Editing a minibinder against an Actinoallomurus luciferase domain-containing protein

Target sequence: MKTLDQSTGSLAGRLTAQLDAWPAVRAGRAGCGVGTGFSPAQRVEAQIVHLHGGDEAELHLTRPVIARLGDALLKSGRVAVTPGGDWVRVRLDTESDVALVMSLASVALQANGSSGTAGQNASISPCHAGSSG

Starting binder sequence: MSEEEIESEEERQYMQNFLEMILSSKSGKKTFIKLLIKLYKYFKETSPGMNPEIFAEAEEKLEELEKRQ

A model of the two together, with the target as the first chain:
């Protein structure tokens, strides 16, 4: 008896495949140049999900959404929140983490896709802060 | 391709993904179920025109998860 196959790709690969199948988002190169970023299809320069090739997804939930979800994010033990930040991180350890990221991506899409120009302050993802050319 | 049709498709996709997450979680810790409830309420508040049958199904599954804890 052998263990169940580790899926043929990483959990990040599964997440990428699911996001690629989703017409509301568009895949591209992460703005920092490392890995994959996903944007609302209507605002391709406003990436809301980053995968840098590791087992961690970064999602732009925005500060109002993070405040709304509040302690539930932290107490879940599944979502890392940087104080003062508007991106969150989810480690991809199990298949349920992939499903969690898909739901959070939907929240991020709603929070970012309905924003007008006035609501589109450039929120710098963690990877953009380290990107210098 | 109206903006209303795009929003309706996105809402349907969200609820399908959310139900998949609930169904794939055969049992969940109390703290994770609380996060799921918060995500559901946030989405419901931001998507008021959505099909109520889909909301009712998600609520039923969340109640089942809570009772199993």
């Amino acid at each position: 008896m052998k263990t169940l196959d580790q899926s043929t790709g990483s959990l990040a690969g599964r997440l990428t495949a699911q996001l690629d199948a989703w017409p509301a988002v568009r895949a591209g190169r992460a703005g920092c140049g490392v890995g994959t970023g996903f944007s609302p299809a209507q605002r391709v320069e406003a990436q809301i999900v980053h995968l840098h090739g590791g087992d961690e997804a970064e999602l732009h939930l925005t500060r109002p959404v993070i405040a709304r979800l509040g302690d539930a994010l932290l107490k879940s033990g599944r979502v890392a929140v940087t104080p003062g930040g508007d991106w969150v991180r989810v480690r991809l350890d199990t298949e349920s983490d992939v499903a969690l990221v898909m739901s959070l991506a939907s929240v991020a899409l709603q929070a970012n896709g309905s924003s007008g120009t006035a609501g589109q302050n450039a929120s710098i993802s963690p990877c953009h802060a380290g990107s210098s050319g | 391709m109206s903006e209303e049709e795009i929003e309706s498709e996105e809402e349907r996709q969200y609820m399908q993904n959310f139900l998949e997450m609930i169904l794939s979680s055969k049992s969940g810790k109390k703290t994770f179920i609380k996060l799921l409830i918060k995500l559901y309420k946030y989405f419901k508040e931001t998507s008021p025109g959505m099909n109520p049958e889909i909301f009712a199904e998600a609520e039923e599954k969340l109640e089942e998860l809570e009772k199993r804890q």

All structures and outcomes here are computed rather than measured, so real binding may differ.

Problem. The starting binder is the first reference. Its Leu39 rests against target Leu69 and Leu104, while its Gln13 and Lys34 graze target Trp22 and Ala72, respectively. Does Q13Y/K34W/L39F improve predicted recognition?

Solution. No, predicted recognition worsens sharply, and the mutant cannot be placed reliably. A rigid ring may fit poorly against the target's leucines, although any of the edits could be responsible.

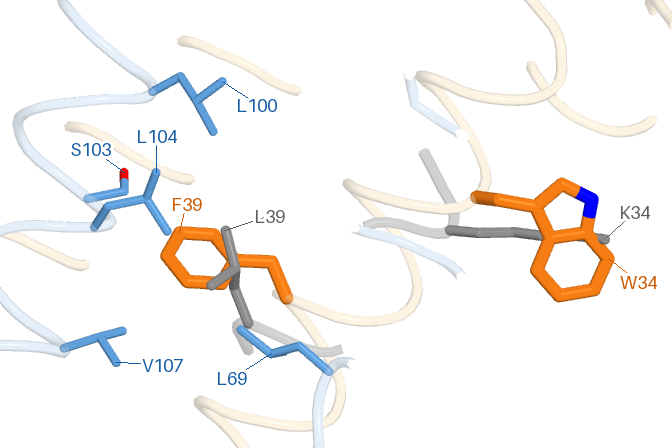
L39F and K34W (old side chains gray, new orange) with target Leu69, Leu104 and Val107 (blue). The close-ups each come from a single predicted structure, whose polar contacts are dashed; the discussion ignores those that don't recur across predictions.

Problem. Binder Gln13, Ser25 and Phe43 only brush target Trp22, Ser96 and Gln110, respectively. Is Q13E/S25F/F43M likely to hurt the interaction?

Solution. No, it is predicted to help, and this mutant becomes the reference. Binder Met43 settles against target Ser106, Val107 and Gln110, Glu13 meets target Pro23, and Phe25 remains peripheral. Binder Tyr14 gains hydrogen bonds to target Ser106 and Gln110. Flexible methionine may let the helices sit closer.

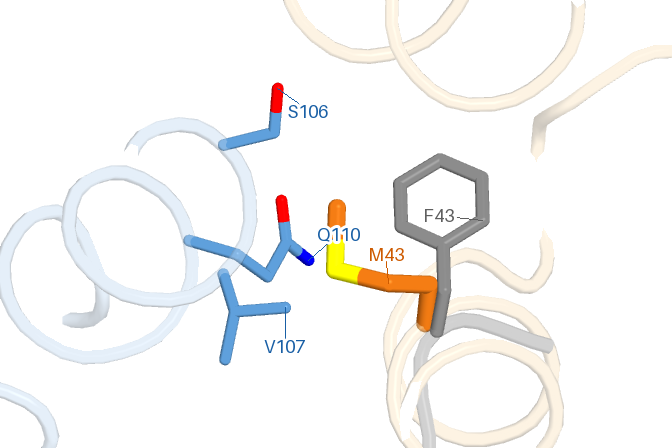
F43M with target Ser106, Val107 and Gln110.

Problem. Met43, in the binder's second helix, now lies against target Ser106, Val107 and Gln110. What happens to binding with M43F?

Solution. Predicted binding gets much weaker. Phenylalanine reaches target Ser106 and Val107 but loses Gln110. This reversal isolates methionine's value, probably its ability to bend along a surface that a ring cannot follow.

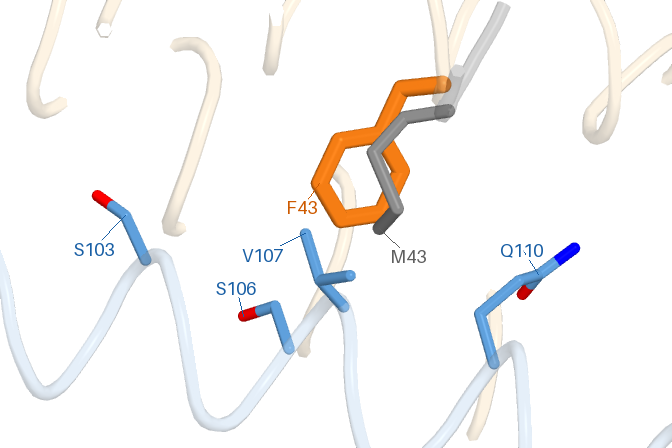
M43F with target Ser103, Ser106, Val107 and Gln110.

Problem. Binder Phe25 skims target Ser96, Phe32 leans on target Leu100, and Leu39 nestles among target Leu69, Leu104 and Val107. Does F25L/F32M/L39Y give better affinity than the reference has?

Solution. No, predicted affinity is far poorer, with no dependable binding arrangement. Tyrosine may force too much bulk and a polar hydroxyl into a hydrophobic patch, though its effect is not isolated.

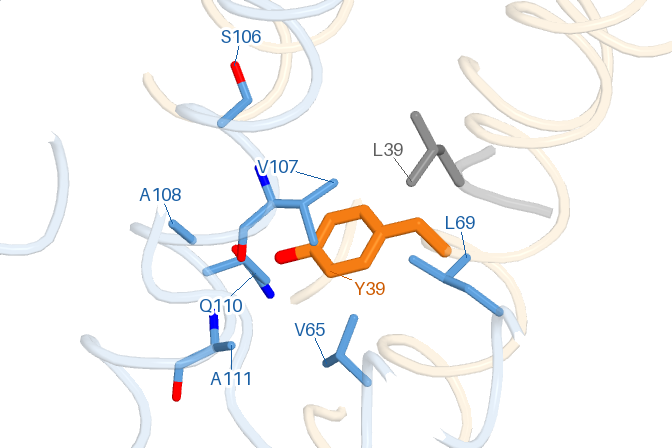
L39Y overlaid on the reference pose, with target Val65, Leu69 and Val107.

Problem. Binder Phe32 contacts target Leu100, Met43 spans target Ser106, Val107 and Gln110, and Thr46 hydrogen-bonds to that glutamine. Does F32W/M43V/T46I confer improved recognition?

Solution. No, modelled recognition worsens greatly. Binder Trp32 spreads across target Arg78, Ser96 and Leu100, but Val43 scarcely reaches target Val107. Binder Ile46 touches target Gln110 without hydrogen bonding, and binder Tyr42 lets go of it. The looser hold around this glutamine plausibly outweighs tryptophan's added contact.

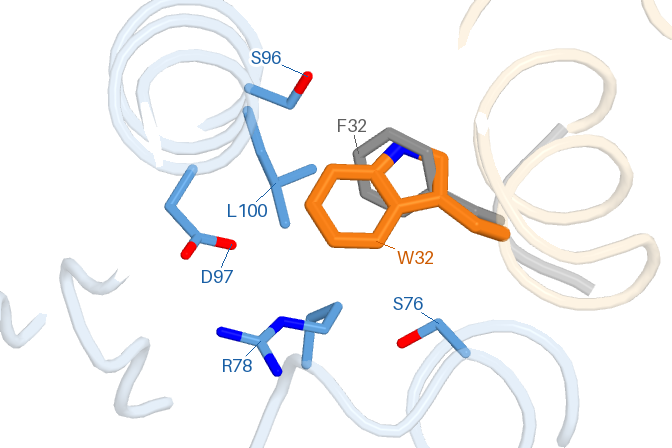
F32W with target Arg78, Ser96 and Leu100.

Problem. Binder Arg12 has no lasting target contact, Leu35 sits against target Ala72, Leu73 and Ser76, and Ser47 hydrogen-bonds to target Gln110. Is R12Y/L35Y/S47N likely to harm the interaction?

Solution. Yes, it is expected to do severe harm, and no convincing complex emerges. Tyrosine may be too large for leucine's place against the target helix, though the other edits could contribute.

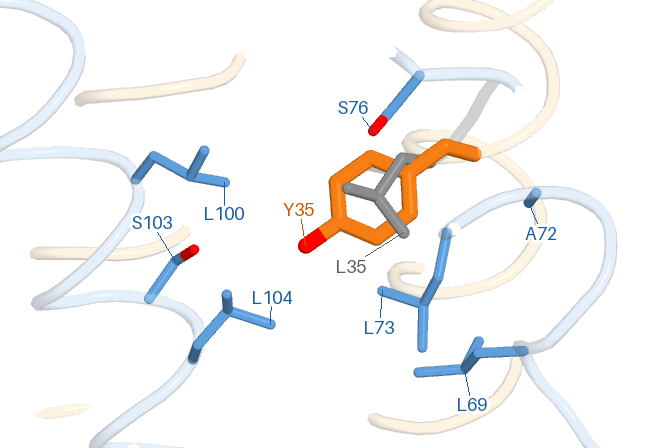
L35Y with target Ala72, Leu73 and Ser76.

Problem. Binder Met15 and Lys41 lightly touch target Gln110 and Arg68, respectively, while Ser47, in a binder loop, hydrogen-bonds to target Gln110. What happens to binding if we go with M15Q/K41T/S47R?

Solution. Computed binding gets weaker. Binder Gln15 has no persistent partner, Thr41 stays marginal, and Arg47 merely grazes target Gln110. Losing serine's short-range hydrogen bond is a likely cause.

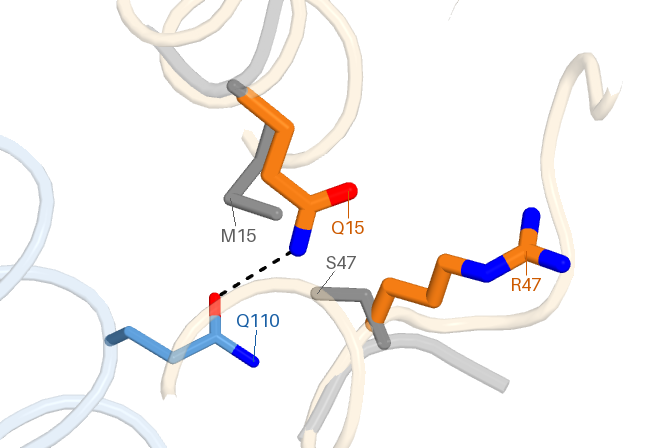
S47R and M15Q with target Gln110.

Problem. Binder Phe32 covers target Leu100, Leu35 meets target Ala72, Leu73 and Ser76, and Lys41 brushes target Arg68. Does F32I/L35S/K41F raise affinity above that of the reference?

Solution. No, expected affinity is much poorer, and the binder's placement becomes uncertain. Small, polar serine probably cannot replace leucine's hydrophobic packing, but the three effects cannot be separated.

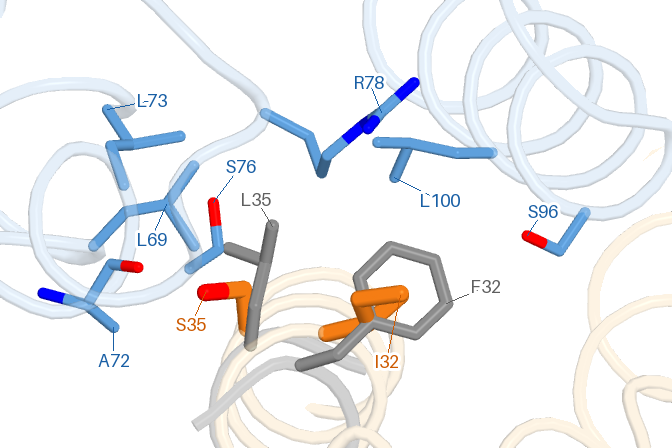
L35S and F32I overlaid on the reference pose, with target Ala72, Leu73, Ser76 and Leu100.

Problem. Thr31, in the binder's second helix, lies against target Lys75 and hydrogen-bonds to its backbone. Does T31G confer improved recognition?

Solution. Yes, predicted recognition improves, making this the new reference. Binder Gly31 only skims target Ala72, Lys75 and Ser76, yet binder Phe18 gains contact with target Val107. Removing the side chain may let the binder settle in a way that repays the lost hydrogen bond.

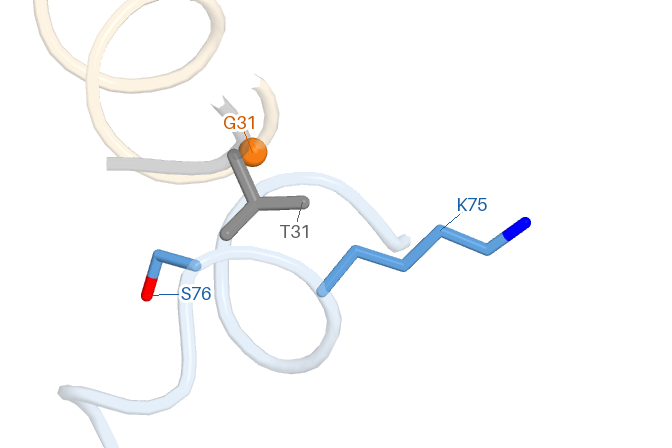
T31G with target Lys75 and Ser76.

Problem. Binder Phe32 rests on target Arg78 and Leu100, Lys41 grazes target Arg68, and Met43 covers target Ser106, Val107 and Gln110. Would F32L/K41H/M43I hurt the interaction?

Solution. Yes, the modelled interaction suffers greatly. Binder Leu32 loses target Arg78, Ile43 loses target Gln110, and Phe18 leaves target Val107, while His41 remains peripheral. Branched isoleucine, like valine, may lack methionine's reach.

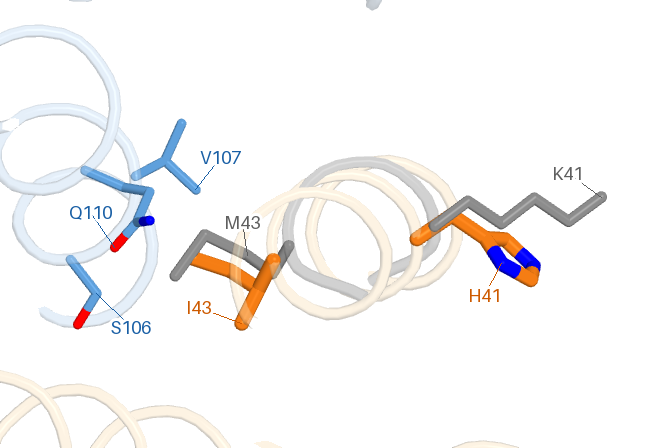
M43I and K41H with target Ser106, Val107 and Gln110.

Problem. Ile22, in the binder's first helix, makes no consistent contact with the target. What happens to binding with I22A?

Solution. Predicted binding gets far weaker. Alanine has no target partner either, but binder Tyr14 loses its backbone hydrogen bond to target Ser106 and its packing against target Gln110, and Phe18 loses target Val107. Isoleucine may brace the binder from within, positioning those rings.

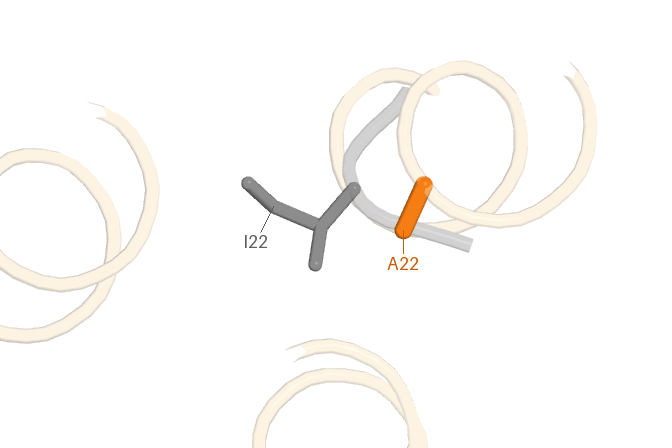
I22A, with no target residue near enough to draw.

Problem. Glu13, in the binder's first helix, lies against target Pro23. Does E13K give better affinity than the reference has?

Solution. No, computed affinity is far poorer. Lysine still meets target Pro23, although binder Phe18 slips off target Val107. Charge reversal may matter, but the local contacts do not explain so large a drop.

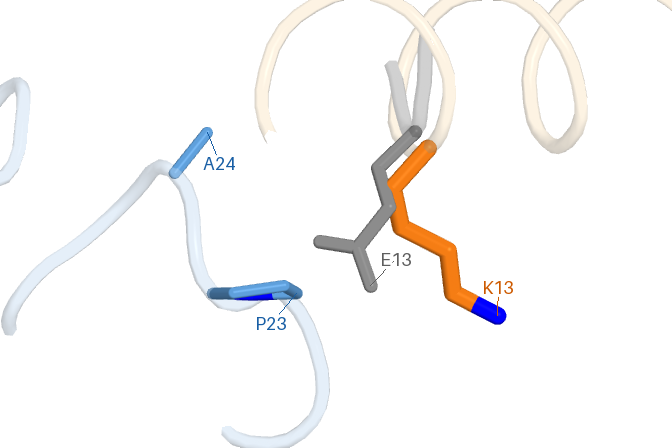
E13K with target Pro23 and Ala24.

Problem. Leu39, in the binder's second helix, fits among target Leu69, Leu104 and Val107. Does L39I improve recognition?

Solution. No, predicted recognition worsens sharply. Isoleucine keeps those partners and adds target Ser103, while binder Leu35 gains target Leu100. However, binder Tyr14 loses its backbone hydrogen bond to target Ser106, and Phe18 loses target Val107. Branching nearer the backbone may shift the binder and loosen its first helix.

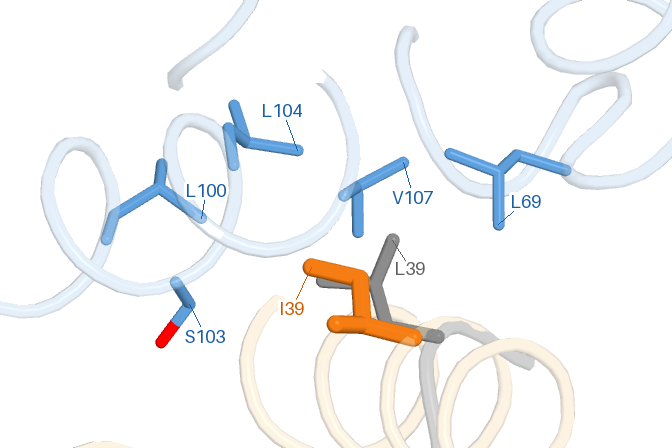
L39I with target Leu69, Ser103, Leu104 and Val107.

Problem. Binder Leu39 has target Leu69, Leu104 and Val107 as neighbours. Is L39K likely to hurt the interaction?

Solution. Yes, it is predicted to hurt badly, leaving no trustworthy bound position. Burying a charge among hydrophobic side chains probably costs too much without an acidic partner.

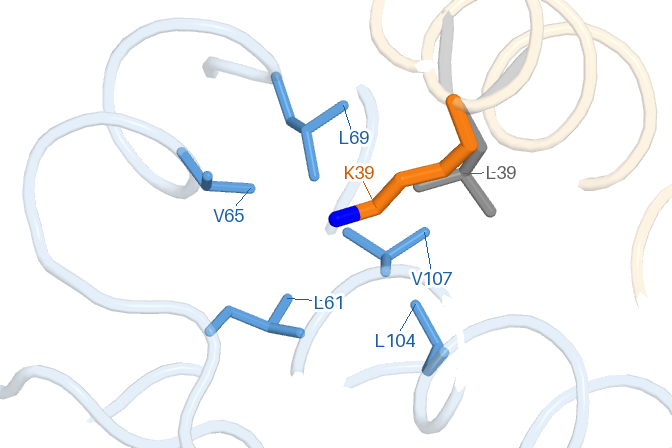
L39K overlaid on the reference pose, with target Leu69, Leu104 and Val107.

Problem. Binder Glu13 contacts target Pro23, Phe18 lies across target Ser103, Ser106 and Val107, and Gly31 skims target Ala72, Lys75 and Ser76. What happens to binding with E13K/F18Y/G31F?

Solution. Modelled binding gets much weaker. Binder Phe31 meets target Lys75 and Phe32 gains target Ser96. However, binder Lys13 hardly reaches target Pro23, Tyr18 misses target Val107, and Tyr14 loses its backbone hydrogen bond to target Ser106. E13K is damaging alone, so the new rings' share is unclear.

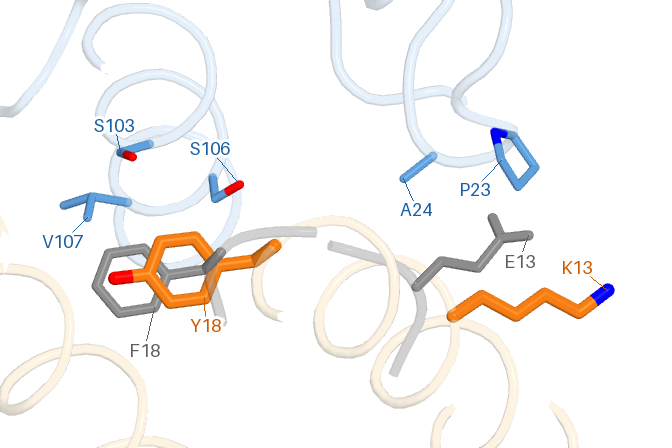
F18Y and E13K with target Pro23, Ser103, Ser106 and Val107.

Problem. Binder Glu10 touches target Ala24, Phe32 covers target Arg78 and Leu100, and Leu39 meets target Leu69, Leu104 and Val107. Does E10N/F32K/L39Q offer better affinity than the reference?

Solution. No, predicted affinity is far poorer, and the docking is unreliable. Polar glutamine probably suits leucine's hydrophobic site badly, though the accompanying edits may add to the loss.

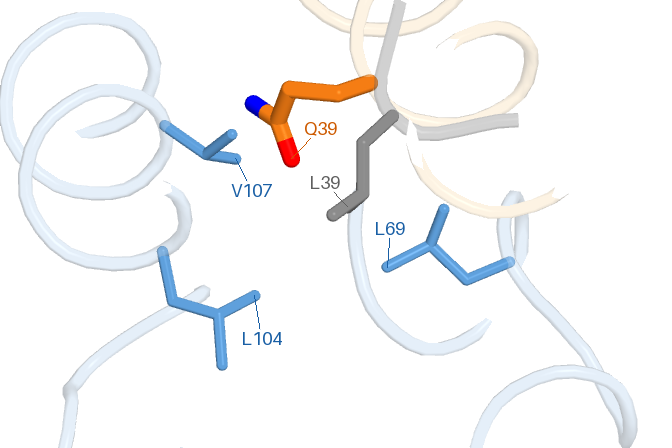
L39Q overlaid on the reference pose, with target Leu69, Leu104 and Val107.

Problem. Ser47, just past the binder's second helix, hydrogen-bonds to target Gln110. Does S47A confer improved recognition?

Solution. No, computed recognition worsens. Alanine only brushes target Gln110. Because the edit removes just a hydroxyl, the hydrogen bond itself appears useful.

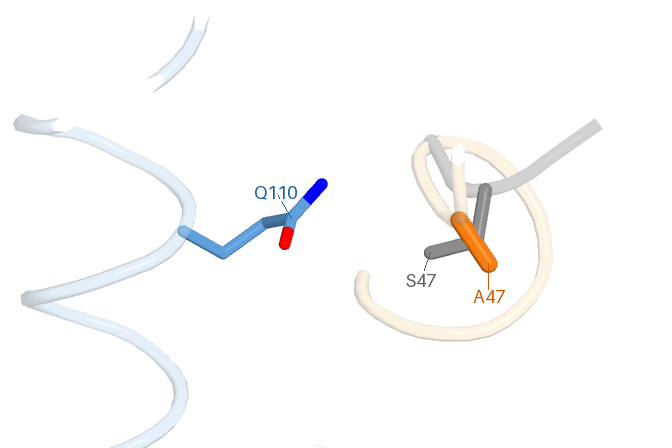
S47A with target Gln110.

Problem. Binder Glu11 grazes target Gln110, Met21 rests on target Ala99 and Met102, and Phe32 covers target Arg78 and Leu100. Is E11Q/M21H/F32Q likely to hurt the interaction?

Solution. No, it is expected to help, and the mutant becomes the reference. Binder Gln11 skims target Gln110 and Ser114, His21 keeps target Met102, and Gln32 keeps target Arg78. Binder Glu10 gains a hydrogen bond to target Gln42, and Phe18 a backbone hydrogen bond to target Ser106. These bonds may outweigh the lost hydrophobic contact, but no single edit can be credited.

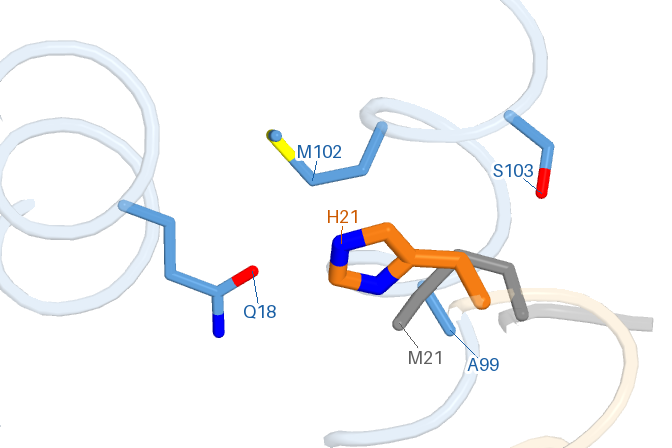
M21H with target Gln18, Ala99, Met102 and Ser103.

Problem. Binder Glu13 now brushes target Trp22 and Ala24, and Ile22 grazes target Ser103. Binder Phe18 covers target Ser103, Ser106 and Val107, with a backbone hydrogen bond to Ser106. What happens to binding with E13K/F18L/I22L?

Solution. Predicted binding gets much weaker. Binder Leu18 loses that bond and target Val107, and Leu22 has no lasting partner. Hydrogen bonds from binder Glu10 and Asn17 disappear, as does binder His21's contact with target Met102. New packing by binder Lys13 and Glu10 around target Pro23, and a bond from binder Gln11 to target Gln110, apparently cannot offset a poorly seated first helix.

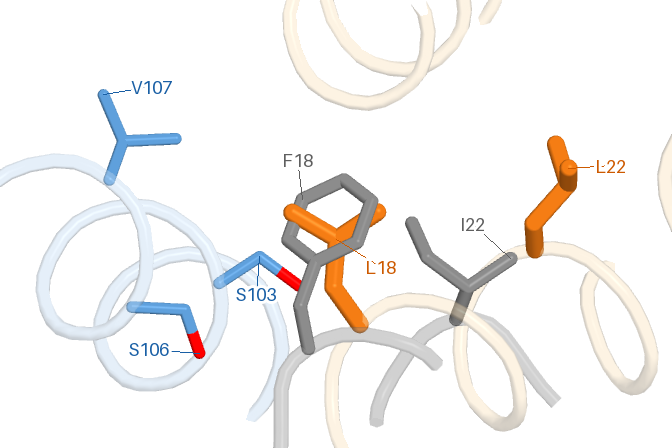
F18L and I22L with target Ser103, Ser106 and Val107.

The best design carries E11Q/Q13E/M21H/S25F/T31G/F32Q/F43M and is predicted to bind far better than the start, with a confidently modelled interface.

Final binder sequence: MSEEEIESEEQREYMQNFLEHILSFKSGKKGQIKLLIKLYKYMKETSPGMNPEIFAEAEEKLEELEKRQ

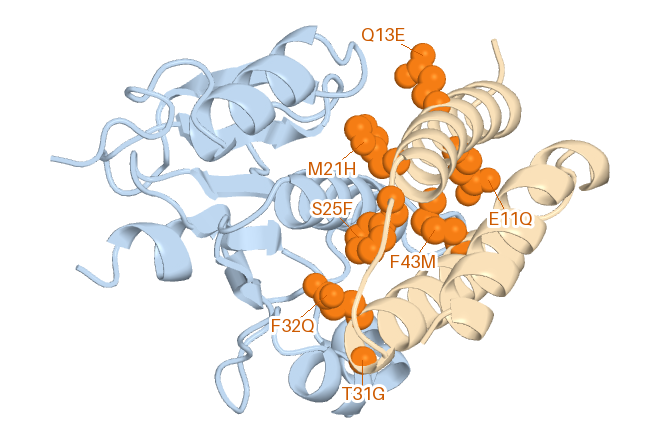
The final complex, with the target pale blue, the binder pale orange and the changed side chains as orange spheres.

The predictions favor a closely fitted hydrophobic centre: binder Leu35 against target Ala72, Leu73 and Ser76, Leu39 among target Leu69, Leu104 and Val107, and flexible Met43 reaching target Gln110. The binder's aromatic Tyr14 and Phe18 lie along the target helix around Ser106, probably supported by binder Ile22, while its Tyr42 bridges target Val65 and Val107.

Around that centre they favor polar partners: binder Thr46 and Ser47 for target Gln110, Asn17 for target Ser106, Glu10 for target Gln42, and acidic Glu45 for target Arg68. Glycine is preferred to threonine at binder position 31, while Gln11, His21, Phe25 and Gln32 are supported only in combinations. On the binder, the predictions argue against replacing Leu39, even with isoleucine, putting rings or branched side chains at 43, placing lysine at 13, shrinking Ile22 or removing the Ser47 hydroxyl.